# Mutations in an antibody Fv modelled against a bacterial DNA ligase

The binder covered a largely helical surface of a bacterial DNA ligase, where one helix, the loop after it and a second helical stretch presented a mix of acidic, basic and nonpolar side chains. All structures and outcomes were computed, so statements about binding are predictions and not measurements.

Target sequence, possibly a single domain: MNINDLGKELRRMYDDGKVRKEQVAMIHLFAIKYADEIIMQDEKQNRVFEQILRYAELNNSYKTELSKGLKLASYVEIKKDI

Starting Fv: VH: EVQLVESGGGLVKPGGSLKLSCTASGFDLHEEHFSWVRQTPEKRLEWVAFILADESKKYYPDTVKGRFTISRDNAENTLYLQMSSLKSEDTAIYYCARGKIFRPSYWGLGTTLTVSS VL: DIQMTQSPSSLSASLGGRVTITCKASQDIDGFLAWYQHKPGKGPRLLIHYGHHIQPGIPSRFSGSGSGRDYSFSISNLEPEDVATYYCLQLSKKLSFGAGTKLELK

The predicted pose of the binder on its target:
């Protein structure tokens, strides 16, 4: 997925979690699920986070939550059907 | 039991081509990310290719881009690295690895490529 | 690209001792750094992720610290099985390995 596609996916996951008050948890889950695609972008992680959030139409302050989620990816695996 | 077995290494002259194979057993290849990592004679580690589980993207460092191609054949449960325009600096032990690029779950034992006149 | 300067290139230390290896990145990598152990005839083994997160099954005598551009990796209470080459890897922008540090016992 390119950064635009990643941003659209983050928006989808965020909105899905919002009705359950789990929007931050879904940001973490997104970063875990797409960790490799985020790492392999030809740009620094903080800049990649800013671009994803821009396409997701989410506040730039959520960079911290994306970073936390990416760091958690070494401890967890995501079931593919979420 | 999960295993990854690399093969196809050998001696090649500069400018030559070679295709490495990595055969998986104990799991289905199609659900996993894979990478090729090489160790040079100087003991340096270098990432050389990465492929997503859905094959939507393939990634290469600039040192091999345009010369190396990662691919998979899910029916044969085999990962490949096609190498062309080989240079002496491509001499290395080549490892395939299963899983996320930052924490591979399994590694092969490696196959040796030597590029020499 | 991000270059990793790993020091020292080799170490010799006694059983039960402590060693420290450093990696300096050419730019800020915000903790996106891993430490690997590599022994001949085996694949590299992930020890520490994100500067200090010890991986499951790794002894607590391994540790990592650092931030920004400057990172350290330490082994305390050295054991014979720690003889290996150790590498840092940055994950902030694609992947770059340090040159490695060969650890030997006296």
């Amino acid at each position: 997925m390119n950064i635009n596609d990643l941003g659209k996916e983050l928006r989808r996951m965020y909105d899905d979690g919002k009705v359950r008050k789990e929007q931050v948890a879904m940001i973490h889950l997104f970063a875990i699920k797409y960790a490799d695609e985020i790492i392999m972008q030809d740009e620094k992680q903080n800049r990649v986070f800013e671009q994803i959030l821009r396409y997701a139409e989410l506040n730039n302050s959520y960079k911290t939550e994306l970073s936390k989620g990416l760091k958690l990816a070494s401890y967890v695996e995501i079931k593919k059907d979420i | 039991e999960v295993q990854l077995v690399e093969s196809g290494g050998g001696l090649v002259k500069p400018g030559g081509s070679l295709k490495l194979s990595c055969t998986a057993s104990g799991f289905d290849l199609h659900e996993e990310h894979f990478s090729w990592v090489r160790q040079t004679p100087e003991k340096r580690l270098e990432w050389v290719a990465f492929i997503l589980a859905d094959e939507s993207k393939k990634y290469y460092p600039d040192t091999v881009k345009g010369r190396f191609t990662i691919s998979r054949d899910n029916a044969e449960n085999t990962l490949y690295l096609q190498m062309s325009s080989l240079k002496s600096e491509d001499t290395a032990i080549y490892y395939c690895a299963r899983g996320k690029i930052f924490r591979p779950s399994y590694w092969g034992l490696g196959t040796t490529l030597t590029v020499s006149s | 690209d991000i270059q990793m300067t790993q020091s020292p290139s080799s170490l010799s230390a006694s059983l039960g001792g402590r060693v420290t290896i450093t990696c300096k990145a050419s730019q800020d990598i915000d903790g996106f750094l891993a430490w690997y152990q590599h022994k001949p005839g085996k694949g590299p083994r992930l020890l520490i992720h994100y500067g200090h997160h010890i991986q499951p099954g790794i002894p607590s005598r391994f540790s990592g610290s650092g931030s920004g551009r400057d990172y350290s990796f330490s082994i305390s209470n050295l054991e014979p099985e720690d003889v290996a080459t150790y590498y840092c890897l940055q994950l902030s922008k694609k992947l770059s390995f340090g040159a490695g540090t060969k650890l030997e016992l006296k």

Residues were numbered sequentially along each chain, without an antibody numbering scheme. The heavy chain lay mainly over target D36 and M40, and the light chain over target K44, Q45 and L70 to Y75. Each design was made from, and compared with, the current lead, initially the starting Fv.

## 1. Light-chain D30→F

Light-chain D30, in CDR-L1, only grazed target N46 and K71. Phenylalanine here was disfavored by the calculation. No reliable pose emerged, but an aromatic ring may have suited these polar neighbours less than a carboxylate did.

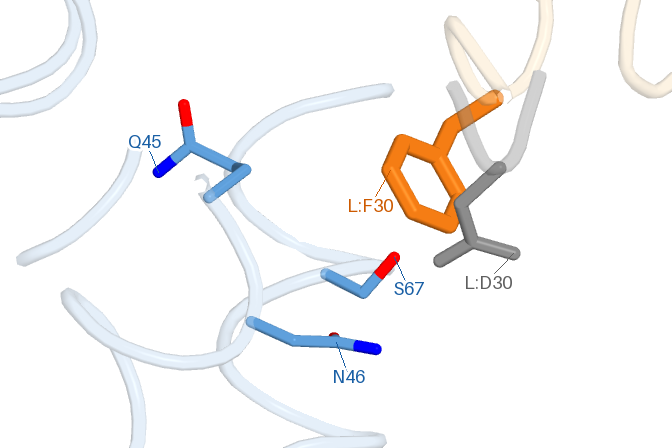
Light-chain D30→F with target Q45, N46 and S67, showing the old side chain in gray, the new one in orange and target residues in blue. Throughout, dashed lines are the polar contacts of just the one model drawn; the text follows the consensus of the predictions, so the two can differ.

## 2. Heavy-chain I101→R

In CDR-H3, heavy-chain I101 rested against target D36 and M40, and its backbone hydrogen-bonded to D36. The arginine design ranked worse, and its placement was uncertain. Despite the nearby acid, a long, charged side chain was probably a poor substitute for compact nonpolar packing.

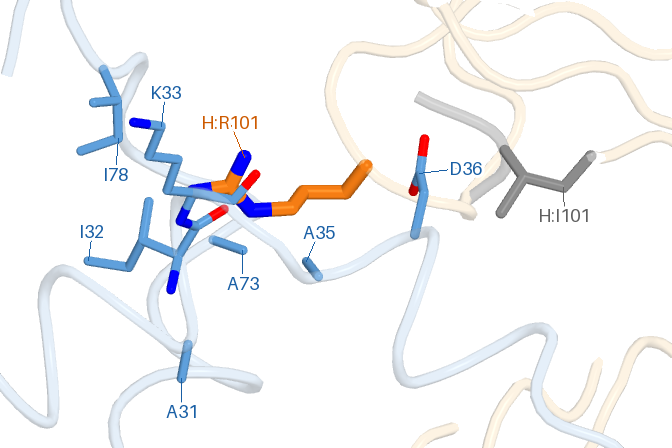
Heavy-chain I101→R laid onto the earlier pose, with target residues including I32, A35, D36 and A73.

## 3. Heavy-chain I101→T

The same isoleucine, lying on target D36 and M40, was replaced by threonine. The calculation strongly disfavored this mutation and gave no dependable pose. Threonine keeps the branched shape but is smaller and polar, so both substitutions pointed to a need for hydrophobic bulk.

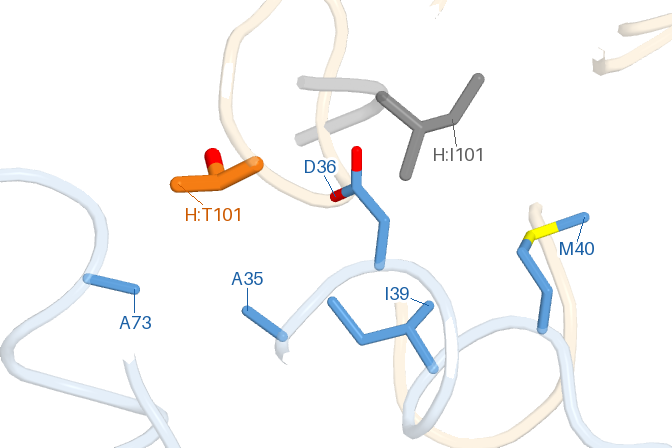
Heavy-chain I101→T laid onto the earlier pose, with target A35, D36, I39, M40 and A73.

## 4. Light-chain H53→L

Light-chain H53, in CDR-L2, both contacted and hydrogen-bonded to target Y75. With leucine the design ranked about the same, and it was not retained. Leucine lay against target K71 and Y75 without the hydrogen bond, while heavy-chain R103 lost its salt bridge to target E77. Added packing may have offset these losses in this background.

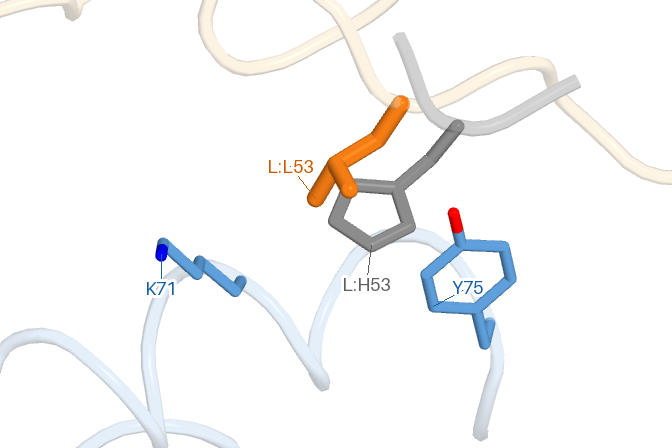
Light-chain H53→L with target K71 and Y75.

## 5. Light-chain I54→P

Light-chain I54, also in CDR-L2, made only marginal contact with target Y75. Proline was favored by the calculation, and this design became the current lead.

Proline made no persistent target contact. Elsewhere, light-chain D30 gained a salt bridge and a backbone hydrogen bond to target K71, and light-chain K94 reached target M40, although light-chain F32 left target F49. The benefit was presumably indirect, perhaps because proline restricted the loop backbone.

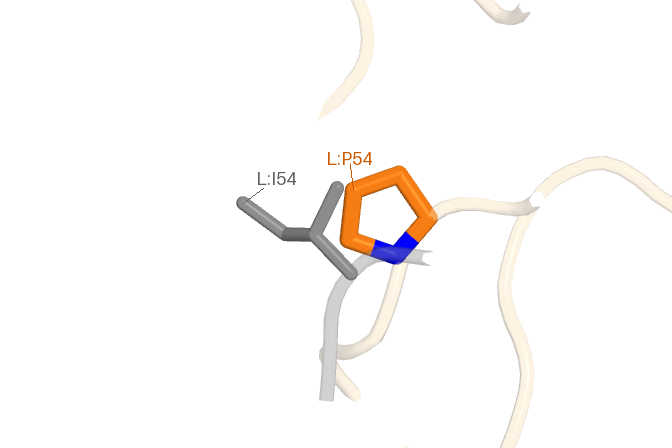
Light-chain I54→P, with no target residue close enough to be drawn.

## 6. Light-chain L95→G

Light-chain L95, in CDR-L3, sat against target M40. The glycine design ranked far worse and could not be posed reliably. Removing the side chain probably uncovered part of the methionine and may have loosened the loop.

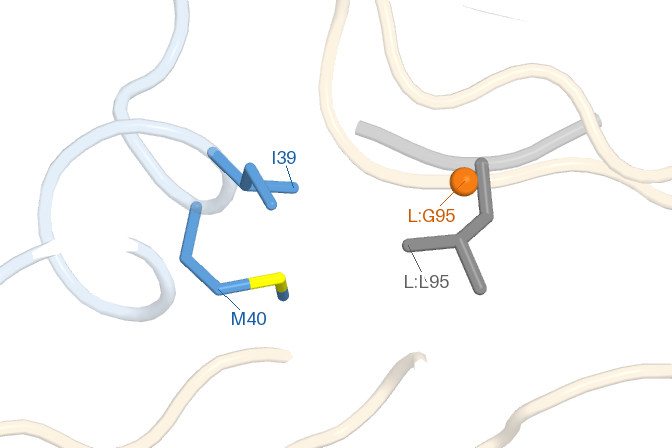
Light-chain L95→G with target I39 and M40.

## 7. Light-chain K94→R

Light-chain K94, in CDR-L3, touched target M40 and D42, formed a salt bridge with D42, and shared a backbone hydrogen bond with target I39. Arginine was strongly favored and joined P54 in the current lead.

It kept the packing and the I39 bond and added a hydrogen bond to the backbone of target M40. The salt bridge was no longer seen, nor was one hydrogen bond from the light-chain S92 backbone to target Q45. The gain therefore seemed to reflect the reach and hydrogen bonding of the guanidinium group more than charge pairing.

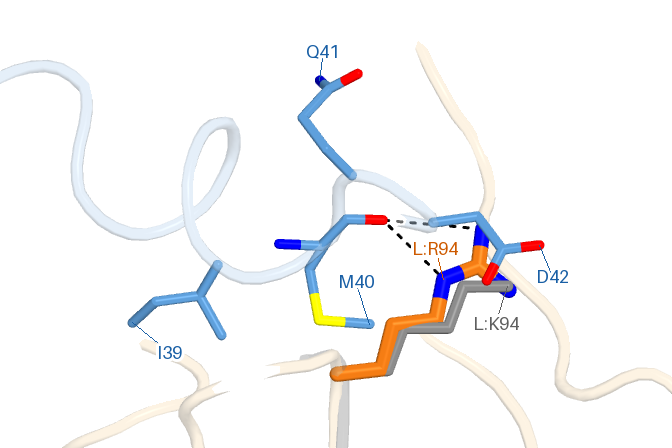
Light-chain K94→R with target I39, M40, Q41 and D42.

## 8. Light-chain G51→E

Light-chain G51, in CDR-L2, just brushed target Y75. Glutamate ranked worse, even though it lay against target K71 and formed a salt bridge with it. Light-chain D30 lost its backbone hydrogen bond to that lysine, and light-chain F32 its packing on it. The new acid may have disturbed a residue that was already well engaged.

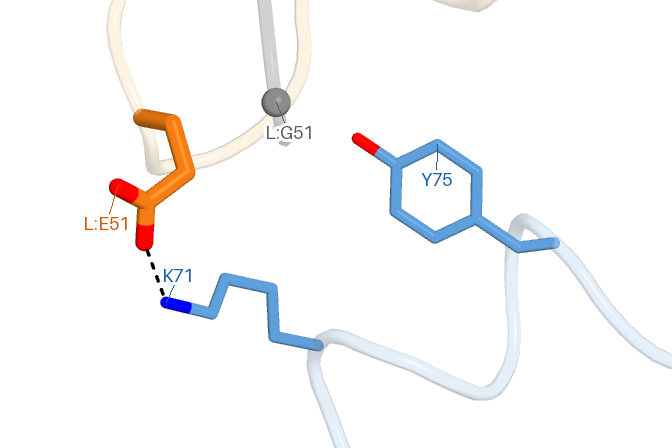
Light-chain G51→E with target K71 and Y75.

## 9. Light-chain S92→W

Light-chain S92, in CDR-L3, made a backbone-to-backbone hydrogen bond with target Q45. Tryptophan was heavily disfavored. Its ring met target Q45 and F49, but the backbone bond disappeared, and heavy-chain F50 and I101 came off target M40. The indole may have shifted the whole Fv, at a cost that new CDR-H3 hydrogen bonds did not repay.

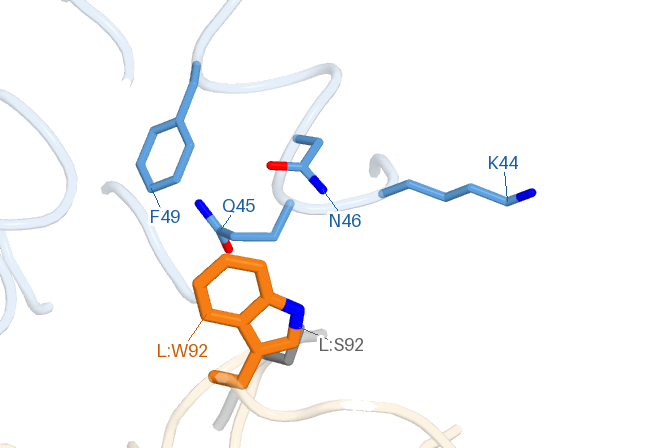
Light-chain S92→W with target K44, Q45, N46 and F49.

## 10. Light-chain S92→Y

The same serine, bonded through its backbone to target Q45, was changed to tyrosine. This design ranked better and became the current lead, keeping P54 and R94.

Tyrosine preserved the backbone bond and packed against target K44 and Q45, although light-chain D28 lost a hydrogen bond to K44 and heavy-chain R103 left target S74. A single ring apparently fitted where the larger indole had not.

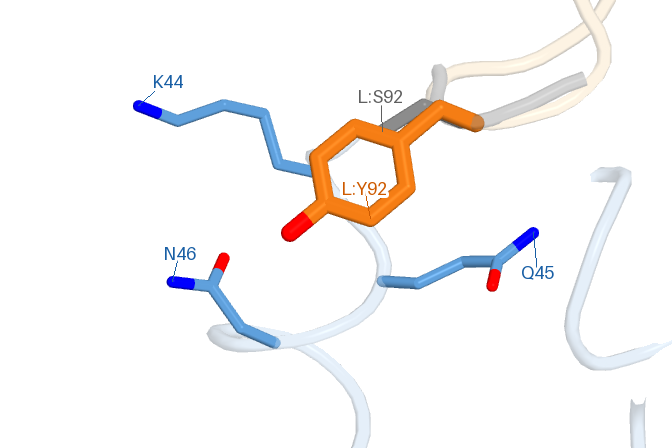
Light-chain S92→Y with target K44, Q45 and N46.

## 11. Heavy-chain E31→D

Heavy-chain E31, in CDR-H1, had no lasting contact with the target. Shortening it to aspartate left the ranking essentially unchanged, and the lead stood. Aspartate was equally detached, consistent with a peripheral position, though heavy-chain R103 gained a hydrogen bond to the target A73 backbone.

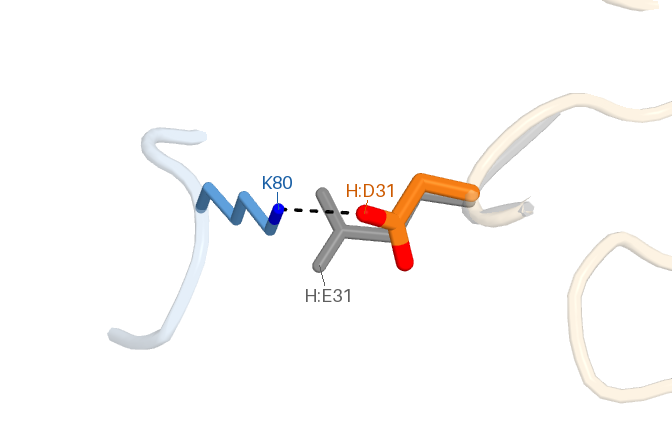
Heavy-chain E31→D with target K80.

## 12. Light-chain H53→L

Light-chain H53, still touching and hydrogen-bonding to target Y75, was again replaced by leucine, now alongside P54, Y92 and R94. This time the design ranked far worse.

Leucine made the same contacts as in design 4, with target K71 and Y75, so these did not explain the difference. Some contacts formed elsewhere, but hydrogen bonds from light-chain D30 to target K71 and from heavy-chain R103 to target V76 were lost. The pose of this lead may have depended more on the histidine.

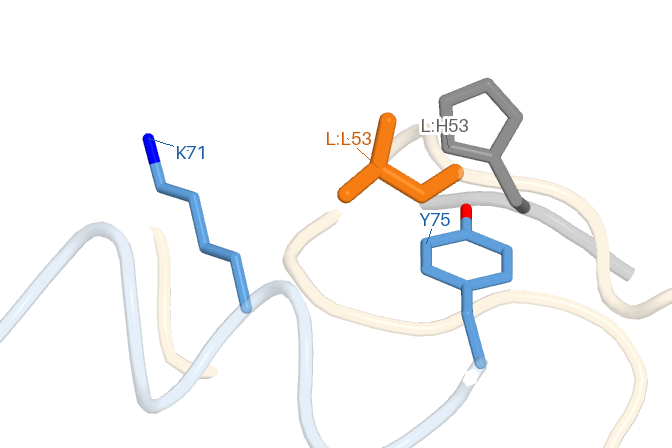
Light-chain H53→L with target K71 and Y75, the old binder laid onto the new pose.

## 13. Heavy-chain K100→V

Heavy-chain K100, in CDR-H3, lay against target D36. The calculation strongly disfavored valine. It touched target D36 and M40, but neighbouring heavy-chain I101 lost both its packing and its backbone hydrogen bond to D36. Branching near the backbone may have reshaped the loop, and a positive charge beside the acid was also removed.

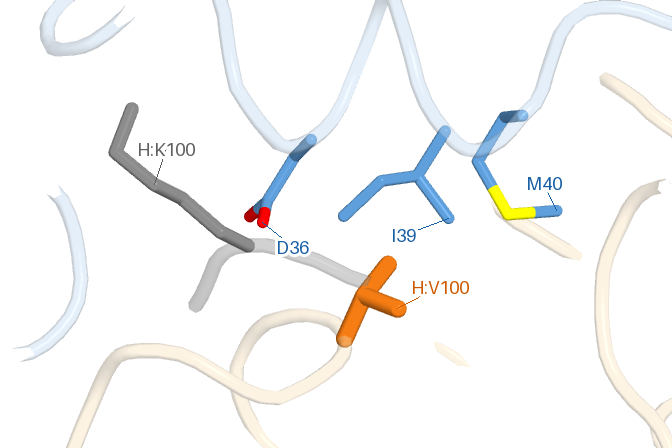
Heavy-chain K100→V with target D36, I39 and M40, the old binder laid onto the new pose.

## 14. Heavy-chain H33→N

Heavy-chain H33, in CDR-H1, also rested on target D36. Asparagine ranked level with the current lead and was not carried forward. It hydrogen-bonded to D36 in place of the packing, apparently an even exchange.

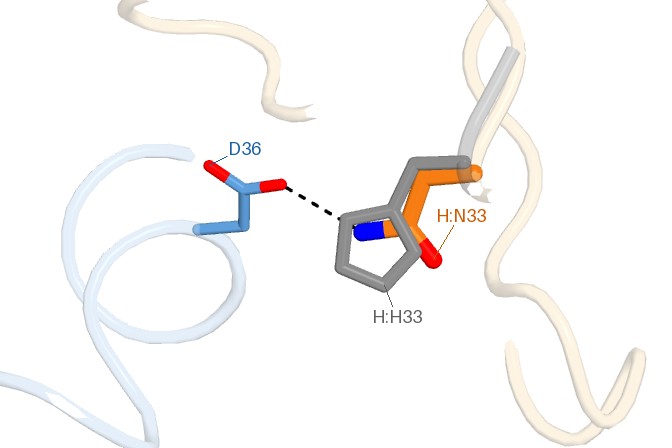
Heavy-chain H33→N with target D36.

## 15. Heavy-chain F102→L

Heavy-chain F102, in CDR-H3, spanned target A35, D36, I39, A73 and S74. Leucine was disfavored. It packed only on I39, with a new backbone hydrogen bond to D36, and heavy-chain I101 lost contact with target M40. The smaller side chain probably could not bridge the two helical stretches as the ring had.

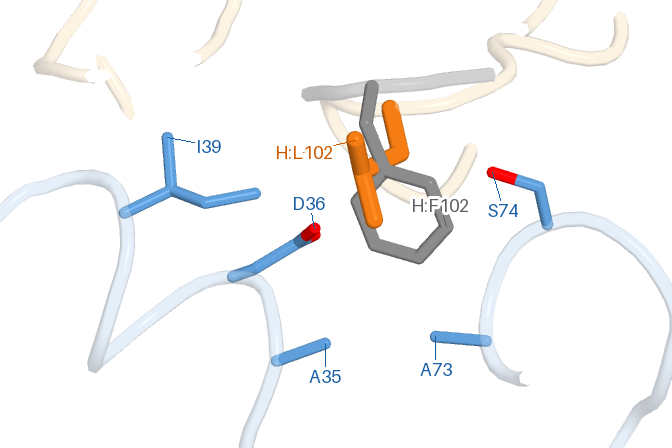
Heavy-chain F102→L with target A35, D36, I39, A73 and S74.

## Final design and target preferences

Design 10, carrying light-chain I54→P, S92→Y and K94→R, was the best overall. It ranked far better than the starting Fv, and its interface was predicted with confidence.

Final Fv: VH: EVQLVESGGGLVKPGGSLKLSCTASGFDLHEEHFSWVRQTPEKRLEWVAFILADESKKYYPDTVKGRFTISRDNAENTLYLQMSSLKSEDTAIYYCARGKIFRPSYWGLGTTLTVSS VL: DIQMTQSPSSLSASLGGRVTITCKASQDIDGFLAWYQHKPGKGPRLLIHYGHHPQPGIPSRFSGSGSGRDYSFSISNLEPEDVATYYCLQLYKRLSFGAGTKLELK

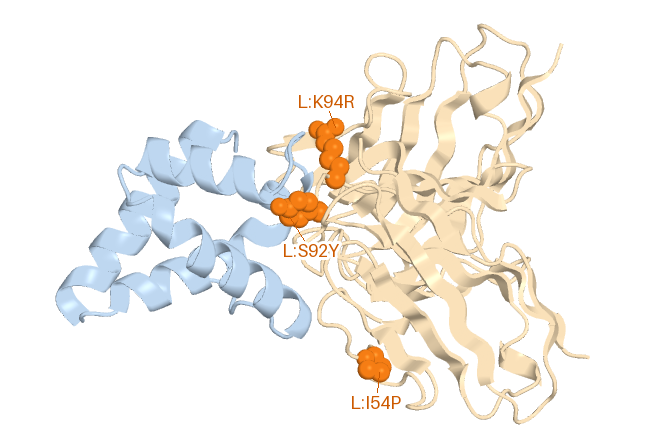
The final complex, with the target in pale blue, the binder in pale orange and side chains that differ from the start as orange spheres.

The predictions favored nonpolar cover around target I39 and M40, supplied by heavy-chain I101, an aromatic ring at heavy-chain 102 and light-chain L95. Beside target D36 they preferred lysine to valine at heavy-chain 100, while accepting histidine or asparagine at heavy-chain 33.

Along target I39 to Q45, they favored arginine at light-chain 94 and tyrosine at light-chain 92, with the backbone hydrogen bonds of both intact. Around target K71 and Y75, the preferred light-chain residues were D30, G51 and H53, with P54 in apparent support.

The calculation argued against shrinking the nonpolar anchors or making them polar, against phenylalanine at light-chain 30 or tryptophan at light-chain 92, and against an extra acid beside target K71. New contacts generally did not help when established ones were displaced, and a mutation tolerated in one background could be disfavored in another.